# Side-chain changes in a minibinder against Cas2

The target was the CRISPR-associated endoribonuclease Cas2 from Gammaproteobacteria. The site combined a largely hydrophobic stretch of β-strands, which also carried some charged and polar side chains, with neighbouring loops.

Target sequence: MPKPLWLIGYDIACPKRLRKMQRRCASQGWALQKSLFLFALTVPERQALCRELQRLIDPQEDRLLCLPFDTPPGSFHLGPRSDYLLIHTDPRLNDFVF

The binder was a 91-residue miniprotein that faced this site with its second and third helices.

Starting binder sequence: MSEKLEEALRKLEELRELKRALEELAEIASEKLKEKIERDIFVLFNAISAIKKAIEAGEDPKKIIFALRILLKAFRKELEIHREEYEREVQ

Modelled complex:
Amino acid sequence: MPKPLWLIGYDIACPKRLRKMQRRCASQGWALQKSLFLFALTVPERQALCRELQRLIDPQEDRLLCLPFDTPPGSFHLGPRSDYLLIHTDPRLNDFVF
Amino acid sequence: MSEKLEEALRKLEELRELKRALEELAEIASEKLKEKIERDIFVLFNAISAIKKAIEAGEDPKKIIFALRILLKAFRKELEIHREEYEREVQ
């Protein structure tokens, strides 16, 4: 069974903390943009990751976003963990969304 | 009604407007650029749905506002990038 997807994003004020956050997210997630990543994680894994990421931020200056990212089964798949997200869609979904 | 909730709803509407702007650009873009824009639209569709569910579940409006600020900043930048690419394609 595929792991749930989570959209994780951040707004980091300090360049040093920003670099650390970007490196950590890139090591495991798929970059959608500089500060937005998609992760495939069980709920316990998401909780552990969020605790880890919270230790990288200054809670008074920085913010984290974590949202469930629901997709229909087979609507896309994730490629290699590089700088892109590959979407492989069921043709019926081209009529459904957007 | 909470002032923060009203702010969250206004920002959610801004995010919907941004999605519509991306959709409009996708309608006139080349196949290659359209694919990139549609990826953004797909992500925005899911993010908007998740934000709506969080509002309905009574999540703290301040947290929702922070989430929306992150999303708005990110996708406003994406729209700018796509518009610049479109202009290069049509020159």

All structures and effects on binding described here were computed, and it would take experiments to confirm them. Each variant was built on the best design so far, called the reference, and compared with it.

## The contact faces of helices 2 and 3

The R39E/F42N variant of the binder lost a great deal of predicted affinity. In the starting design, binder Arg39 lay against target Ile87, while binder Phe42, one turn along helix 2, nestled among target Phe69, Thr71, Phe76 and Ile87. The variant could not be placed reliably on the target. A small amide probably suited that hydrophobic patch poorly, but its effect could not be separated from the charge reversal. The starting design remained the reference.

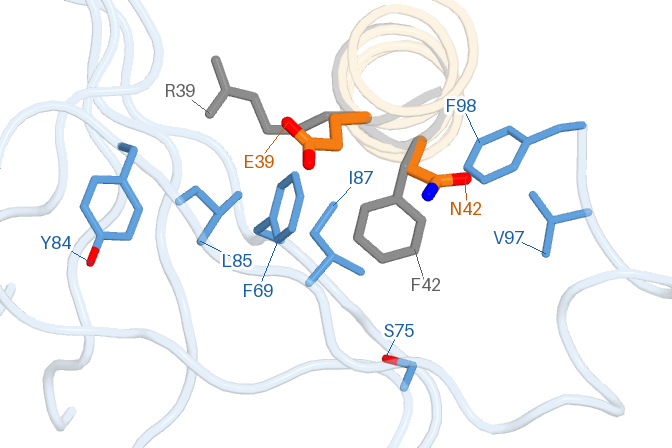
R39E/F42N laid onto the reference pose, with old side chains in gray, new ones in orange and target residues, including Phe69, Leu85 and Ile87, in blue. Dashes in these pictures mark polar contacts in a single prediction; the text counts only contacts that most of the models share.

When K77E was made in helix 3, predicted binding to the target went up. Neither the lysine nor the glutamate held a lasting contact with Cas2. The binder shifted, and its Phe42 lost touch with target Ile87, so the contacts did not explain the gain. An altered charge balance may have contributed. K77E was carried forward.

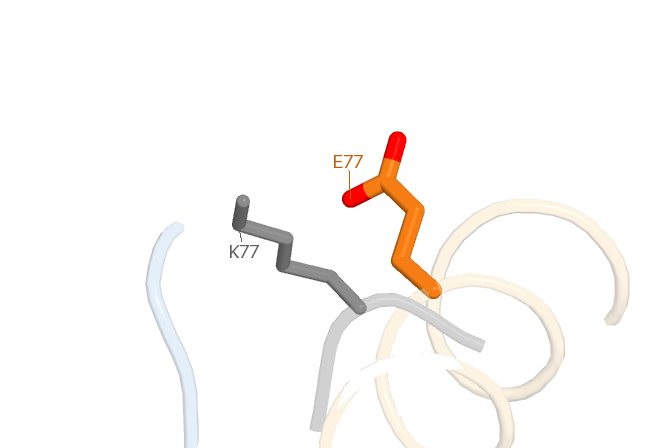
K77E, with no target residue near enough to be drawn.

In this binder, A74T reduced modelled binding. Ala74 on helix 3 had rested on target Leu36, and the threonine reached target Gln33 as well. The pose moved, with binder Asp40 gaining a hydrogen bond to Gln33 and binder Phe42 parting from target Phe76. The added bulk may have pushed the helices out of a better fit, and the alanine was retained.

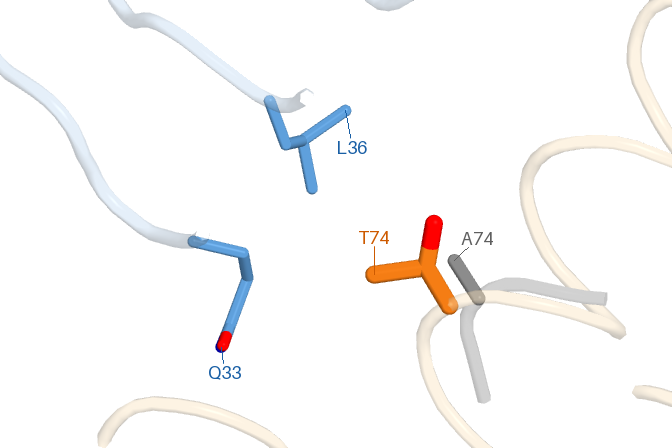
A74T beside target Gln33 and Leu36.

The R39Y substitution sharply reduced predicted affinity for the target. Binder Arg39 had no persistent partner in this reference, yet with tyrosine there the complex had no dependable arrangement. No lost contact accounted for this, although a rigid ring may have been harder to accommodate than a flexible chain. The change was dropped.

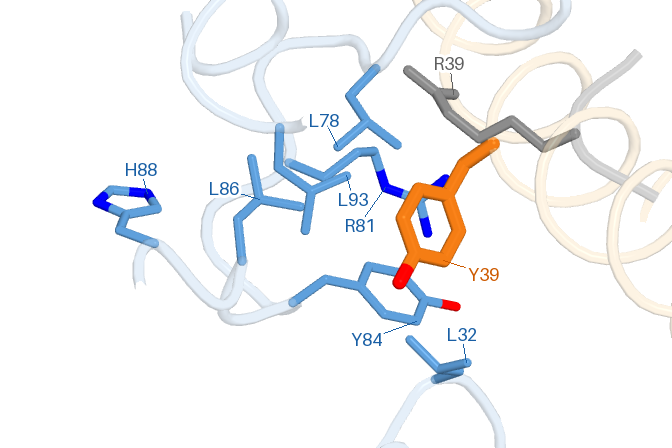
R39Y with target residues including Leu32, Tyr84 and Leu86.

The modelled interface after A50T was plausibly far less stable. Binder Ala50 on helix 2 had sat against target Leu67, whereas the variant gave no trustworthy bound structure. Threonine branches right next to the backbone, which could have crowded this spot or strained the helix. The reference stood.

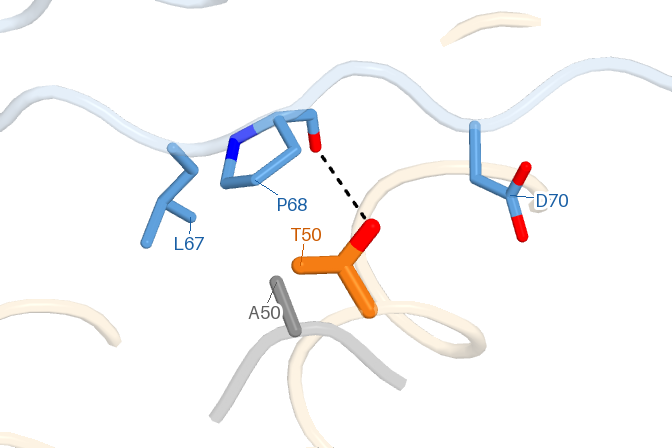
A50T near target Leu67, Pro68 and Asp70.

## Helix 3 across the target strands

The R69E variant gained predicted affinity. Binder Arg69 had made no consistent contact, but Glu69 formed a salt bridge with target Arg63 as the pose adjusted. Replacing a like charge with an opposite one near that arginine was the likely benefit. R69E joined K77E in the reference.

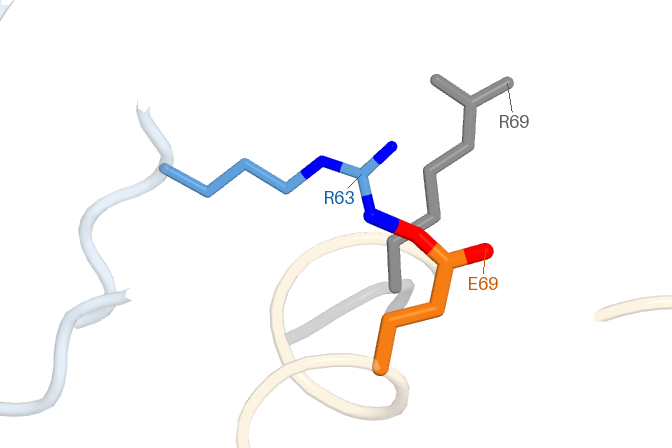
R69E and target Arg63.

With I70M, computed binding went down steeply. Binder Ile70 had lain across target Gly9, Tyr10, Arg63, Leu64 and Leu65. Methionine kept these neighbours except Leu64, and binder Ala74 came away from target Leu36. The differences looked small for so large a penalty, suggesting that the compact isoleucine matched the strand surface better than a long, flexible chain did. Ile70 stayed.

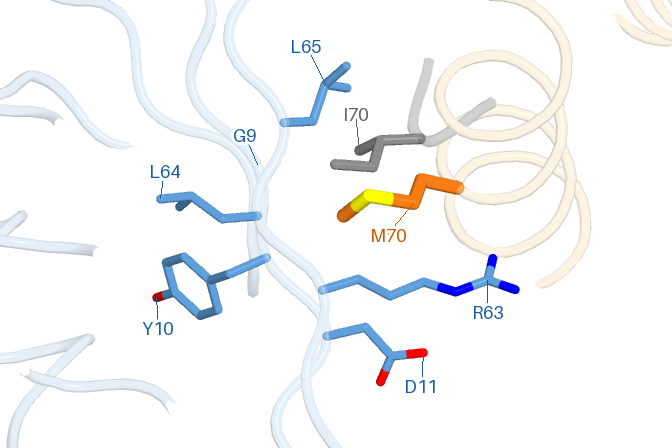
I70M among target Gly9, Tyr10, Asp11, Arg63, Leu64 and Leu65.

## Helix 2 and the loop around target Asp70

In this binder, K53Y/A74T greatly reduced expected binding. Binder Lys53 had formed a salt bridge with target Asp70, and binder Ala74 had touched target Leu36. The variant's position on Cas2 was too uncertain to assign contacts. Tyrosine could not supply the positive charge, but A74T had already been unfavourable alone, so both changes may have contributed. Neither was kept.

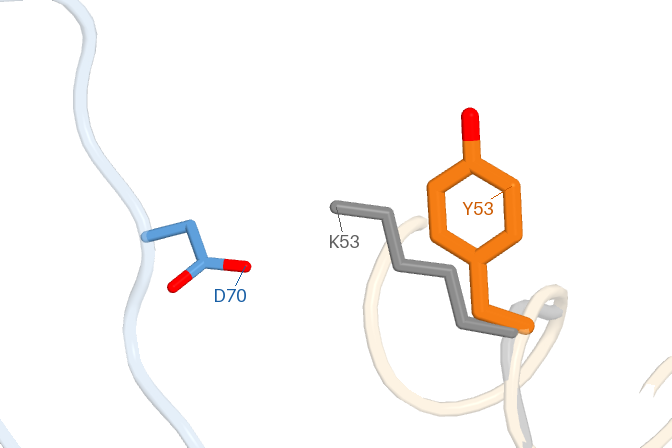
K53Y laid onto the reference pose, beside target Asp70.

The A50N substitution was roughly neutral with respect to predicted affinity. In place of alanine's contact with target Leu67, the asparagine leaned on target Pro68 and hydrogen-bonded to its backbone. Binder Asn46 also gained a hydrogen bond to the backbone of target Asp70. The cost of stripping water from these polar groups may have offset the new bonds. The reference was unchanged, though the result suggested that threonine's difficulty here had been shape more than size.

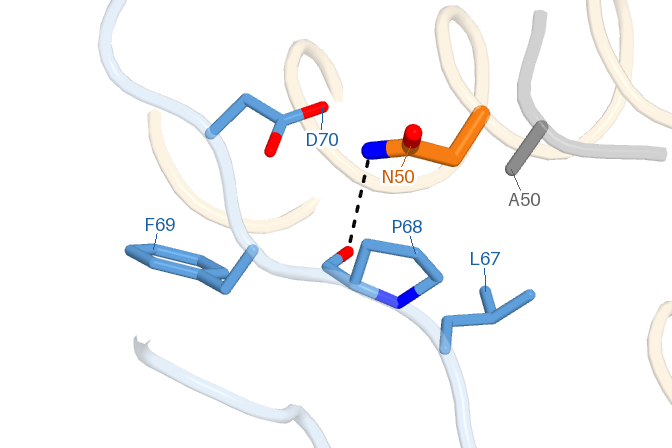
A50N alongside target Leu67, Pro68, Phe69 and Asp70.

After K53G, the predicted interface was plausibly much less stable. The salt bridge from binder Lys53 to target Asp70 disappeared, and glycine offered nothing in its place. Glycine also tends to loosen helices, so the penalty may have reflected both charge and backbone flexibility. Lys53 was retained.

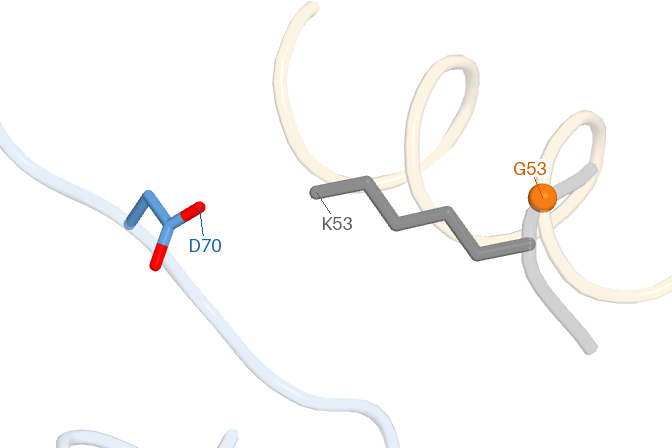
K53G and target Asp70.

The F42E/F45Q variant lost affinity in the prediction. Binder Phe42 had engaged target Phe69, Thr71 and Phe76, all of which the glutamate gave up. Binder position 45 had no regular partner before or after, while binder Asn46 picked up a hydrogen bond to the target Asp70 backbone. Lost hydrophobic packing seemed the likeliest cause, though the paired changes left this unproven. The variant was set aside.

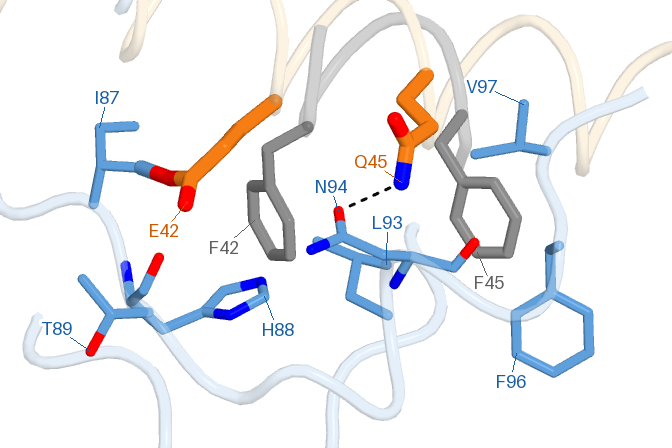
F42E/F45Q with target residues including Ile87, His88, Leu93 and Phe96.

When F42L was made, predicted binding stayed about where it was. Binder Leu42 still met target Phe76, but no longer Phe69 or Thr71. A smaller hydrophobic side chain was apparently enough here, even with a narrower footprint. The reference kept Phe42.

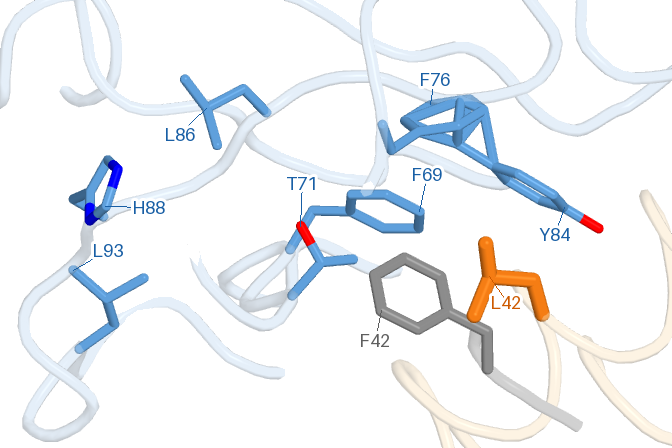
F42L with target Phe69, Thr71, Phe76 and nearby residues.

In this binder, E38Y/A50N/F66T boosted computed binding. Binder Glu38 had lacked a stable contact, whereas Tyr38 reached target His88 and Val97. Binder Asn50 exchanged alanine's contact with target Leu67 for Pro68, hydrogen-bonding to the Pro68 backbone and to target Asp70. Binder Asn46 also settled against Asp70 and bonded to its backbone. On helix 3, Thr66 touched target Arg63 as Phe66 had. Since A50N alone had been neutral, the gain probably needed at least one of the other changes. All three were carried forward.

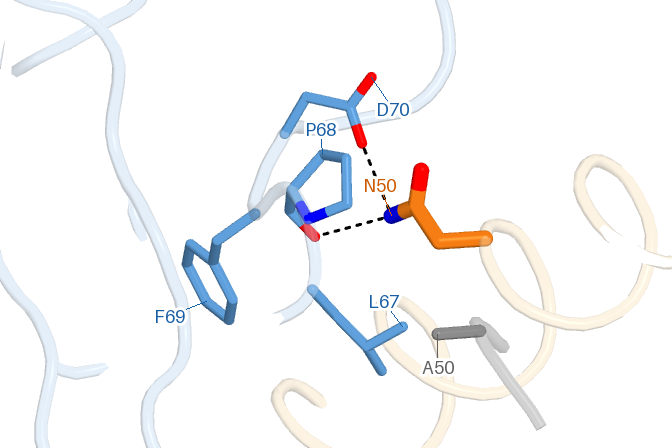
The A50N change of this variant, with target Leu67, Pro68, Phe69 and Asp70.

## Around target Leu36 and Ile87

The F75Y substitution had little effect on predicted affinity. Either ring at binder position 75 rested on target Leu36, so the hydroxyl appeared to be tolerated. Elsewhere, binder Ala67 gained contact with target Leu65, while binder Ala74 and Glu78 drew away from target Leu36 and Gln33, respectively. Phe75 remained in the reference.

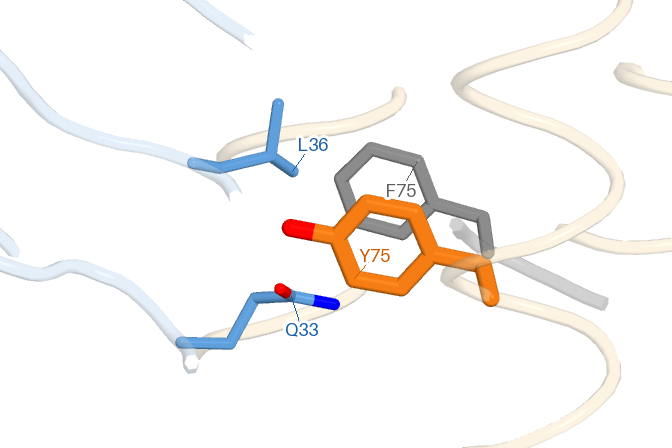
F75Y next to target Gln33 and Leu36.

The modelled interface after R39Q/F42Y was plausibly more stable. Where binder Arg39 had been unengaged, Gln39 hydrogen-bonded to the backbone of target Leu85 and Ile87 and lay against Leu86. Binder Tyr42 preserved the ring's contacts with target Phe69 and Ile87 and traded Phe76 for Pro72, while binder Val43 lost touch with Phe69. A neutral amide is well suited to pairing with exposed loop backbone, but neither change was tested alone. Both entered the reference.

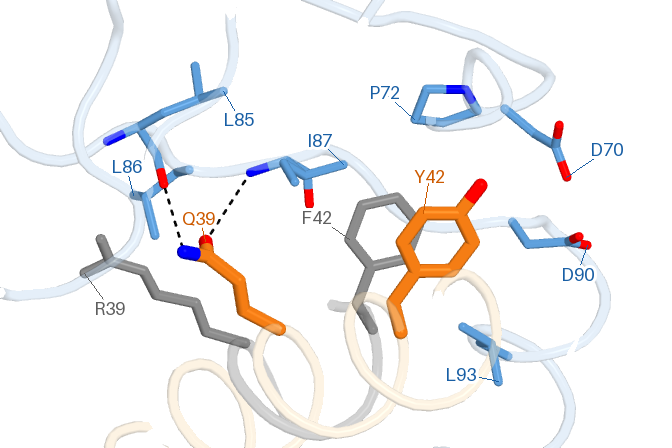
R39Q/F42Y with target residues including Pro72, Leu85, Leu86 and Ile87.

The D40L/F45Y/F75H variant lost predicted affinity. Binder Leu40 pressed on target Gln33, which the aspartate had only grazed, and binder position 45 still had no lasting partner. Binder His75 touched and hydrogen-bonded to Gln33, giving up phenylalanine's contact with target Leu36. Binder Tyr42 gained a hydrogen bond to the target Asp70 backbone, but binder Val43 and Glu78 separated from target Leu32 and Gln33, respectively. The lost leucine contacts may have outweighed the new polar ones, though no single change could be blamed. None was adopted.

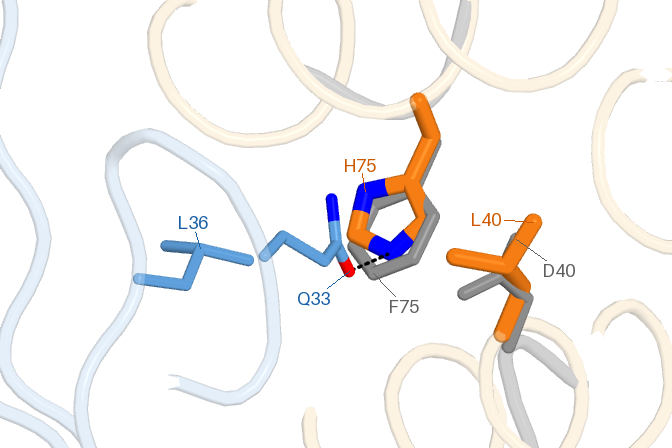
D40L and F75H near target Gln33 and Leu36.

## The interface as a whole

The best design carried E38Y/R39Q/F42Y/A50N/F66T/R69E/K77E and was predicted to bind far better than the starting design.

Final binder sequence: MSEKLEEALRKLEELRELKRALEELAEIASEKLKEKIYQDIYVLFNAISNIKKAIEAGEDPKKIITALEILLKAFREELEIHREEYEREVQ

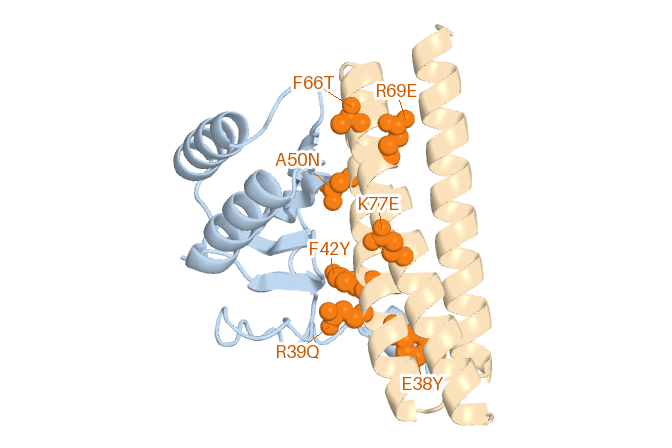
The final complex, with the target in pale blue, the binder in pale orange and side chains that differ from the start as orange spheres.

On helix 3, the predictions favoured a hydrophobic centre edged with complementary charges. Binder Ile70 and Leu71 covered the strands around target Leu65, and either phenylalanine or tyrosine at position 75 suited target Leu36. Binder Glu69 and Lys73 paired with target Arg63 and Asp11, respectively. Glutamate was also preferred to lysine at position 77, without any direct contact.

On helix 2, they favoured an aromatic residue or leucine at position 42, with binder Val43 and Ile51 resting on target Leu32 and Leu67. The best design used amides at positions 39, 46 and 50 to hydrogen-bond to the target backbone. Lysine appeared worth keeping at position 53, although neither its salt bridge nor the contacts of binder Tyr38 were among the steady interactions of the final model.

The predictions argued against threonine at binder positions 50 and 74, tyrosine at 39, glycine at 53 and methionine at 70. Less certainly, because the evidence came from combined changes, they also disfavoured asparagine or glutamate at 42 and histidine at 75, where the target offered mainly hydrophobic surface.